# Designing a nanobody against Sll1912

The target is the Sll1912 protein of Synechocystis, or possibly one domain of it. The site is mostly helical, with hydrophobic residues such as tryptophan and leucine alongside lysines and an arginine.

Target sequence: MKVVLDTNLWLSGWLWQGLPGNLIKLARKKEILTCTSVEILQEVEKVLSYQKLQKRLALLSLTTEEILLAMGEISTIYPIHPLEVPELRDPRDPKDAMVLATAIASQADAIISGDTDLLVLETY

Starting nanobody: EVQLLESGGGLVQPGGSLRLSCAASGRTSSIFYMAWFRQAPGKERELVSEIWKDGVALYADSVKGRFTISRDNSKNTLYLQMNSLKPEDTAVYYCNADQFRGSGIREYWGQGTLVTVSS

Predicted complex (target, then binder):
Amino acid sequence: MKVVLDTNLWLSGWLWQGLPGNLIKLARKKEILTCTSVEILQEVEKVLSYQKLQKRLALLSLTTEEILLAMGEISTIYPIHPLEVPELRDPRDPKDAMVLATAIASQADAIISGDTDLLVLETY
Amino acid sequence: EVQLLESGGGLVQPGGSLRLSCAASGRTSSIFYMAWFRQAPGKERELVSEIWKDGVALYADSVKGRFTISRDNSKNTLYLQMNSLKPEDTAVYYCNADQFRGSGIREYWGQGTLVTVSS
Repeated sequence: MKVVLDTNLWLSGWLWQGLPGNLIKLARKKEILTCTSVEILQEVEKVLSYQKLQKRLALLSLTTEEILLAMGEISTIYPIHPLEVPELRDPRDPKDAMVLATAIASQADAIISGDTDLLVLETY
Repeated sequence: EVQLLESGGGLVQPGGSLRLSCAASGRTSSIFYMAWFRQAPGKERELVSEIWKDGVALYADSVKGRFTISRDNSKNTLYLQMNSLKPEDTAVYYCNADQFRGSGIREYWGQGTLVTVSS
């Protein structure tokens, strides 16, 4: 099963474990195939630069670089094109557009969202 | 949007106790951090205590052993139990929360609740 994990799910899995953390473990074991893009990796990097999250990383003895390296090693990275972004759908969140574009480019079976404490499986 | 509403402030004698509450309402599902800050007259706002989504709690040295932060996820409410209060604890106490939203992080503040410790 090929999936795209949204930015918040990656962050929650690295920072707090729980159900998002279990998905990252499954991806490490190749029990699910995670698809990502440079744009998603850049968004994770940007959010992790927030001072409070750097404090959290220090408590966990983790660095942003270690997280990004692990994400790239776990996942297959796909190029996305601006023309594949569904601008006419007017997503409430610009990061939703890059997640959808990644799902289209990778032909993923689903998008798994971390918008709640419970994971949301979405088809498109 | 998230709205934060503090309550529980008041006048108390030294050595007394108060419990502050902060009710979070709105789209609270992705709040990953909550904290209490305080600001005494003429001073800068300072961190008192913070709690992360997984329950890890941290305290300023000046309140360790006297204050306890907690949150009730089912009610989306943050608490601060303040014991052994001192005149130095007199301040306006503010609730703070951070949330994953959109392409980044949204920060929210309450309007504050006054705590006065005076004999």

Numbering runs sequentially along each chain, not by an antibody scheme. All structures and binding effects here come from computation rather than experiment.

## Candidate 1: D54T, F100D, S103K

The binder's Asp54 (CDR2) touches the target's Trp16 and pairs with Arg56. In CDR3, Phe100 nestles among the target's Asn8, Leu11, Trp16, Val47 and Leu53, while Ser103's backbone hydrogen-bonds to Asp93. Do these changes make a better, worse or equivalent binder?

Result: A far worse binder is predicted, with no reliable pose. Putting a charge in a hydrophobic pocket is probably costly, as is removing a salt bridge.

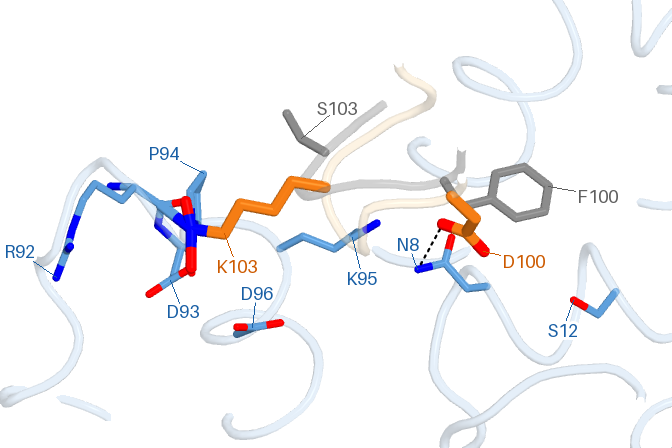
F100D and S103K near the target's Asn8, Asp93 and Lys95, with old side chains gray, new ones orange and target residues blue. The close-ups each come from a single predicted structure, whose polar contacts are dashed; the text follows the consensus of the predictions, so the two can differ.

## Candidate 2: K53Y, F100V, S103Y

The binder's Lys53 (CDR2) rests on the target's Trp16, Phe100 occupies the pocket, and Ser103 bonds to Asp93. How would you describe the impact on binding?

Result: Strongly negative, in the prediction. Tyr53 adds contacts with the target's Thr116 and Asp117, and Tyr103 meets Lys95, but Gly102 loses its bond to that lysine. Val100 only grazes the pocket, suggesting that hydrophobicity without bulk is insufficient.

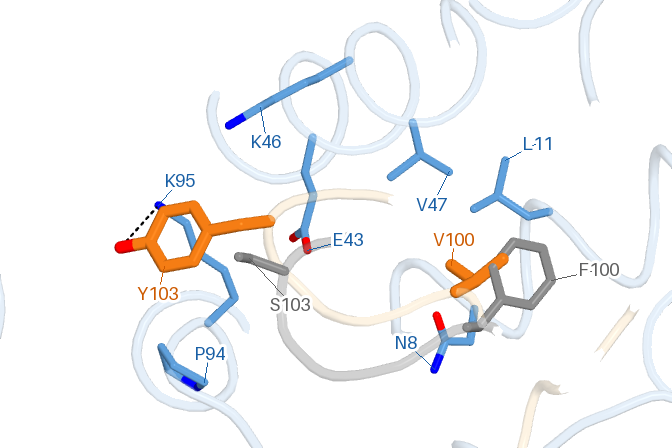
F100V and S103Y beside the target's Leu11, Val47 and Lys95.

## Candidate 3: R27L, V56S, F100S

The binder's Arg27 (CDR1) has no lasting contact, Val56 (CDR2) brushes the target's Arg56, and Phe100 sits in the pocket. What do these changes do to binding?

Result: They severely impair predicted binding, and no dependable pose emerges. Small, polar Ser100 is the likeliest cause, since the other positions contribute little contact.

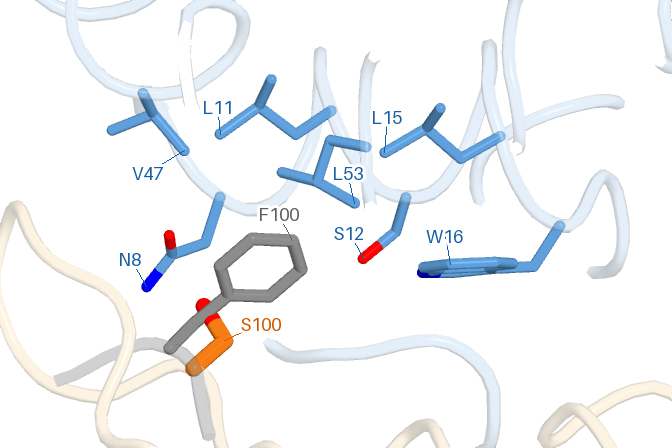
F100S among the target's Leu11, Trp16, Val47 and Leu53.

## Candidate 4: K53L, D54R, E107Y

The binder's Lys53 and Asp54 touch the target's Trp16. Asp54 also pairs with Arg56, and Glu107 (CDR3) with Lys52. Do these changes compromise binding relative to the running best?

Result: Yes, heavily, according to the model, which finds no convincing pose. Two acids that complement the target's positive charges are gone, and Arg54 may repel Arg56.

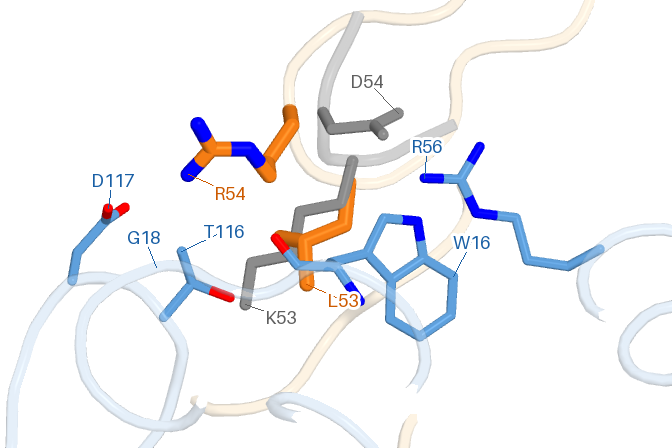
D54R and K53L near the target's Trp16 and Arg56.

## Candidate 5: F32H, D54E, I105L

The binder's Phe32 (CDR1) lies against the target's Trp16 and Leu53, Asp54 against Trp16 and Arg56, and Ile105 (CDR3) against Val47, Tyr50 and Leu53. Should these changes go into affinity maturation?

Result: No; predicted binding falls sharply. Glu54 keeps the salt bridge but leaves Trp16, His32 trades Leu53 for Thr116, and Leu105 loses Val47. The binder's Lys53 and Asp98 also shed contacts. A new bond from Ser30 to the target's Asp115 apparently cannot offset the thinner packing.

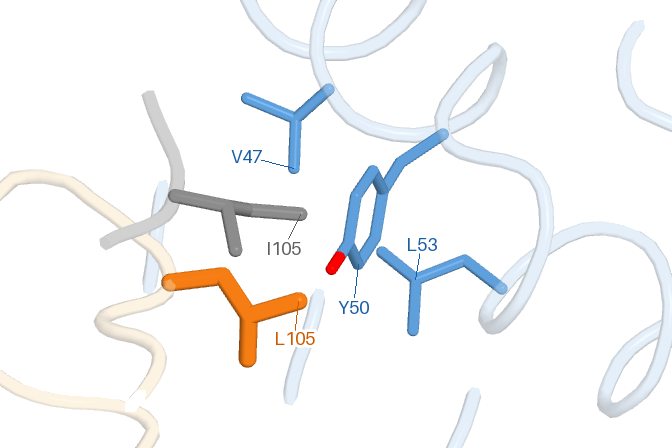
I105L beside the target's Val47, Tyr50 and Leu53.

## Candidate 6: F32W, W52Y, K53I

The binder's Phe32 contacts the target's Trp16 and Leu53, Trp52 (CDR2) lies along Lys52 and Arg56, and Lys53 touches Trp16. Is this binder better, worse or equivalent?

Result: Better, as modelled, and it becomes the running best. Trp32 additionally reaches the target's Lys52, while Tyr52 hydrogen-bonds to that lysine's backbone and still meets Arg56. Ile53 offers Trp16 an uncharged partner. Each could help, but their effects cannot be separated.

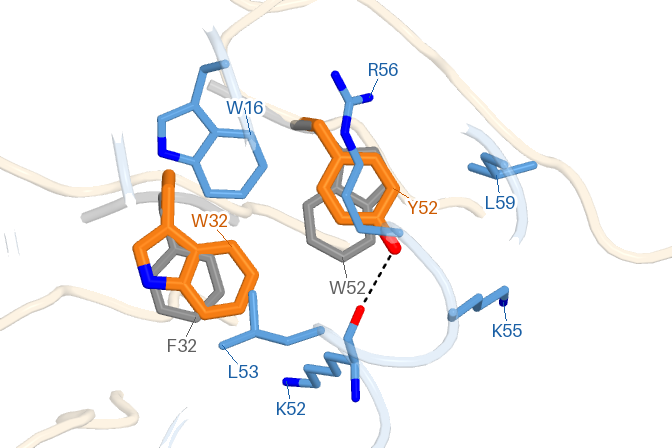
W52Y and F32W near the target's Trp16, Lys52 and Arg56.

## Candidate 7: Y52P, D54E, R101H

The binder's Tyr52 bonds to the backbone of the target's Lys52, Asp54 pairs with Arg56, and Arg101 (CDR3) skims Asn8. What is the likely impact on binding?

Result: Very negative in the model, with no trustworthy pose. Proline cannot supply tyrosine's hydrogen bond and may distort CDR2.

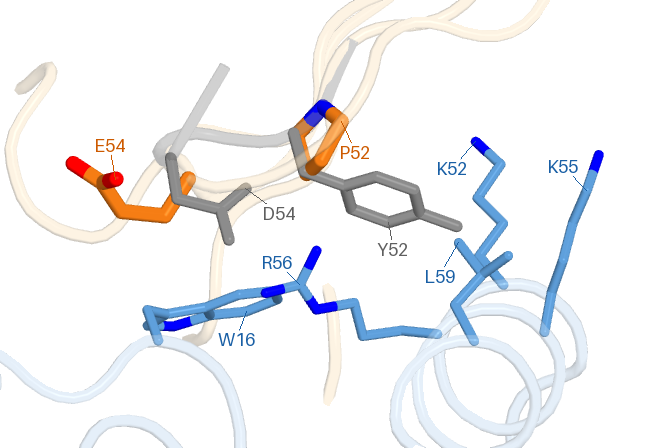
D54E and Y52P, overlaid on the earlier design's pose, near the target's Lys52 and Arg56.

## Candidate 8: Y52T, F100Y, G104R

The binder's Tyr52 engages the target's Lys52 and Arg56, Phe100 occupies the pocket, and Gly104 (CDR3) grazes Val47. What happens to binding?

Result: It is predicted to weaken greatly, and the pose shifts. Thr52 meets Trp16 instead, Tyr100 leaves Leu11 and Trp16 for Tyr50, and Arg104 hardly reaches Pro94. Despite gains elsewhere, the binder's Glu50 loses its salt bridge to Lys55, and Asn96 its bond to Lys52. The rearrangement seems to sacrifice useful polar links.

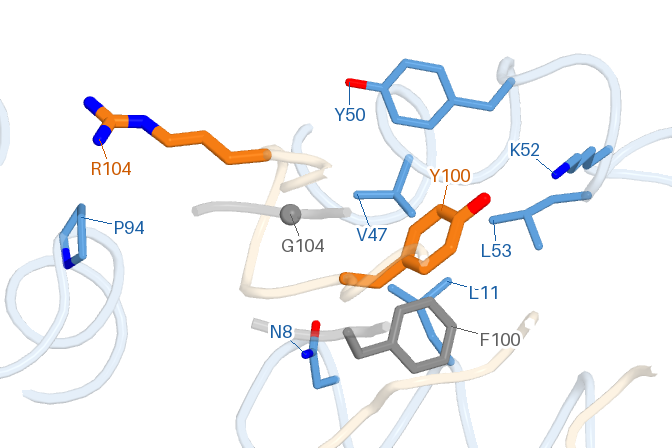
F100Y and G104R near the target's Asn8, Tyr50 and Pro94.

## Candidate 9: Y52K, G102K, I105T

The binder's Tyr52 engages the target's Lys52 and Arg56, Gly102 (CDR3) brushes Asn8, and Ile105 covers Val47, Tyr50 and Leu53. Is binding compromised?

Result: Yes, severely in the prediction, and no pose is credible. The added lysines may be repelled by this basic site, while threonine offers less hydrophobic surface.

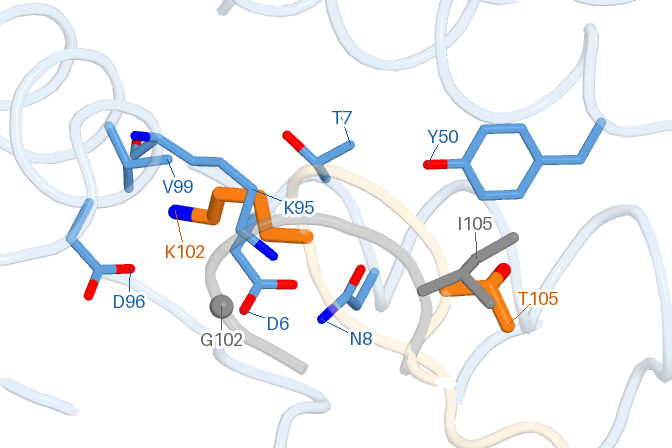
G102K and I105T, overlaid on the earlier design's pose, near the target's Asn8, Tyr50 and Lys95.

## Candidate 10: Y33R, F100W, I105S

The binder's Tyr33 (CDR1) leans on the target's Lys52, Phe100 sits in the pocket, and Ile105 covers Val47, Tyr50 and Leu53. Do these changes belong in affinity maturation?

Result: No; computed binding is far weaker. Trp100 fills the pocket and hydrogen-bonds to the target's Ser12. However, Arg33 brings like charge beside Lys52, Asn96 loses its bond there, and Ser105 holds no lasting contact. These costs could mask any benefit from tryptophan.

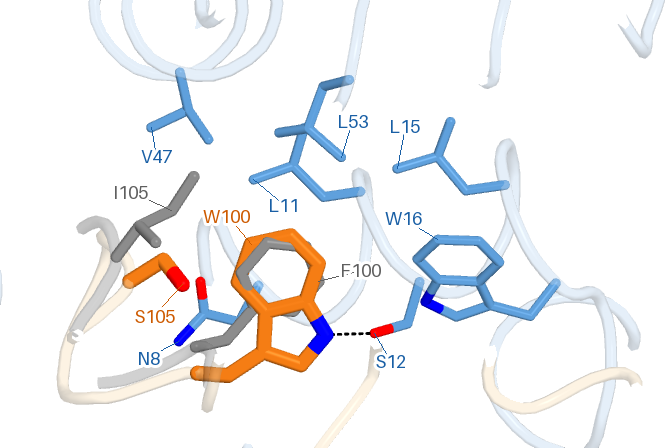
F100W and I105S near the target's Ser12, Trp16 and Val47.

## Candidate 11: T28I, W32Y, Y52F

The binder's Thr28 (CDR1) has no stable contact, Trp32 touches the target's Trp16, Lys52 and Leu53, and Tyr52 bonds to Lys52's backbone. Better, worse or equivalent?

Result: Worse, by prediction. Ile28 stays uninvolved and Tyr32 misses Lys52. Phe52 meets Trp16 and Arg56 but lacks a hydrogen-bonding hydroxyl. A looser hold on the target's Lys52 is a plausible cause.

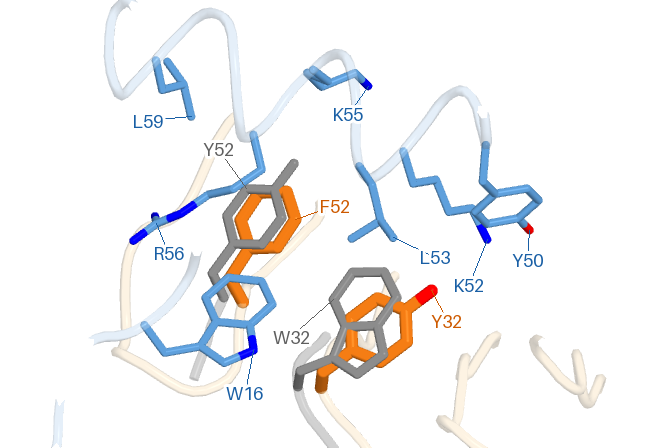
Y52F and W32Y beside the target's Trp16, Lys52 and Arg56.

## Candidate 12: S30N, Y52K, R101Q

The binder's Ser30 (CDR1) bonds to the backbone of the target's Asp115, Tyr52 engages Lys52 and Arg56, and Arg101 skims Asn8. How would you describe the effect?

Result: Strongly negative, the model suggests, with no settled pose. As in candidate 9, lysine replaces a ring beside two positive target residues, making repulsion a reasonable suspect.

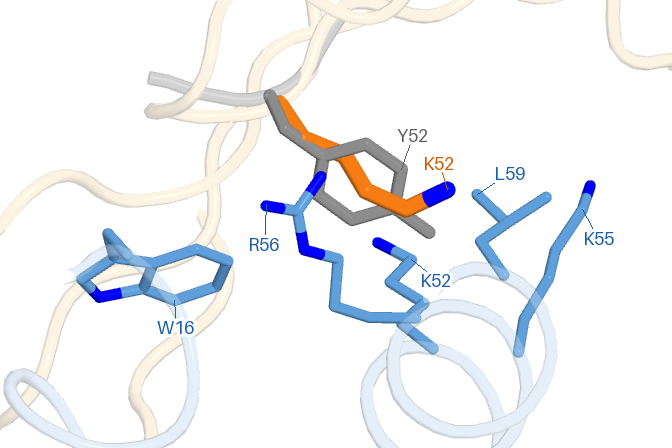
Y52K, overlaid on the earlier design's pose, near the target's Lys52, Lys55 and Arg56.

## Candidate 13: S30Q, W32F, F100I

The binder's Ser30 bonds to the target's Asp115, Trp32 touches Trp16, Lys52 and Leu53, and Phe100 occupies the pocket. What do these changes do to binding?

Result: They impair predicted binding. Gln30 bonds to the backbone of the target's Gly114, Phe32 exchanges Lys52 for Tyr50, and Ile105 loses Val47. Ile100, like valine, only skims the pocket and probably leaves it underfilled.

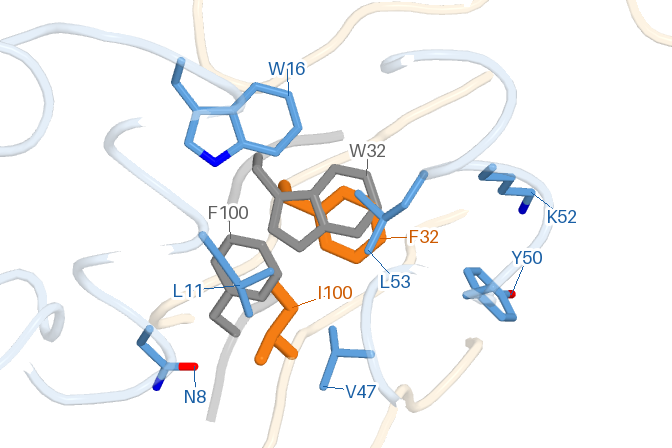
F100I and W32F near the target's Leu11, Trp16 and Leu53.

## Candidate 14: T28S, F100L, I105L

The binder's Thr28 makes no lasting contact, while Phe100 and Ile105 both touch the target's Leu53 within the hydrophobic patch. Do these changes compromise binding?

Result: Yes, binding is expected to weaken. Ser28 remains uninvolved, Leu100 loses Leu53, and Leu105 loses Val47, although Tyr52 gains Leu59. The leucines appear to cover the patch less fully.

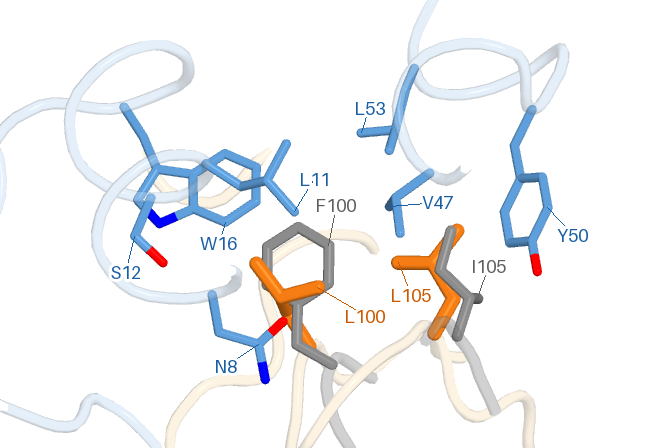
F100L and I105L near the target's Trp16, Val47 and Leu53.

## Candidate 15: F100W, R101G, I105V

The binder's Phe100 contacts the target's Asn8, Leu11, Trp16 and Leu53, Arg101 brushes Asn8, and Ile105 covers Val47, Tyr50 and Leu53. Should these changes go into affinity maturation?

Result: Yes; they boost predicted binding, giving a new running best. Trp100 keeps phenylalanine's contacts, adds Leu15 and hydrogen-bonds to Ser12. Gly101 scarcely touches the target, and Val105 retains only Tyr50. The fuller pocket probably helps, though candidate 10 shows that Trp100 does not guarantee a gain.

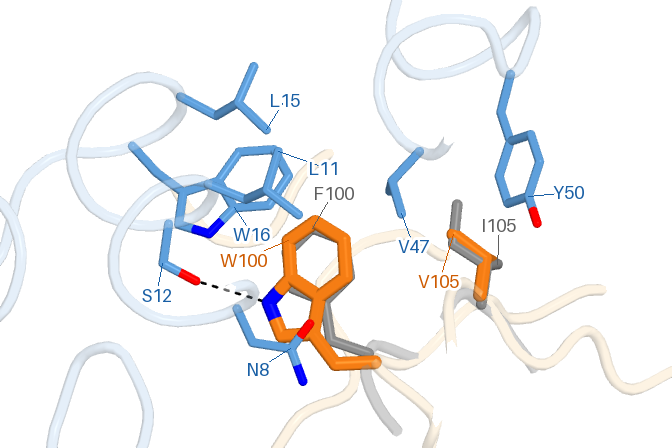
F100W and I105V near the target's Ser12, Leu15, Trp16 and Tyr50.

## The overall best design

Candidate 15 carries F32W, W52Y, K53I, F100W, R101G and I105V. It has a confidently modelled interface and is predicted to bind far better than the start.

Final sequence: EVQLLESGGGLVQPGGSLRLSCAASGRTSSIWYMAWFRQAPGKERELVSEIYIDGVALYADSVKGRFTISRDNSKNTLYLQMNSLKPEDTAVYYCNADQWGGSGVREYWGQGTLVTVSS

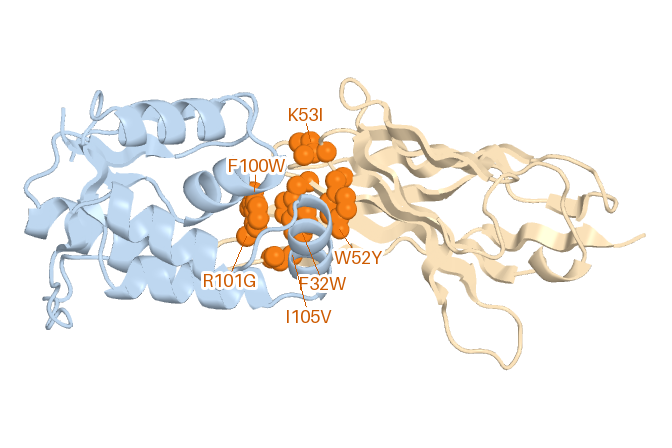
The final complex, with the target pale blue, the binder pale orange and changed side chains as orange spheres.

## What this target wants

The predictions favor a large aromatic at binder position 100, notably tryptophan, which fills the pocket by the target's Leu11, Leu15, Trp16 and Leu53 and bonds to Ser12. They also favor Trp32 and Ile53 against Trp16, Tyr52 bonded to the target's Lys52 backbone, and a hydrophobic valine or isoleucine at 105 against Tyr50.

Around this core, the binder's Glu50 pairs with the target's Lys55, Asp54 with Arg56, and Asp98 and Glu107 with Lys52, which Tyr33 and Asn96 also contact.

The predictions argue against small, aliphatic or charged residues at 100, small polar ones at 105, and positive charges at 33, 52 or 54. Because every candidate combines changes, these single-position preferences remain inferences.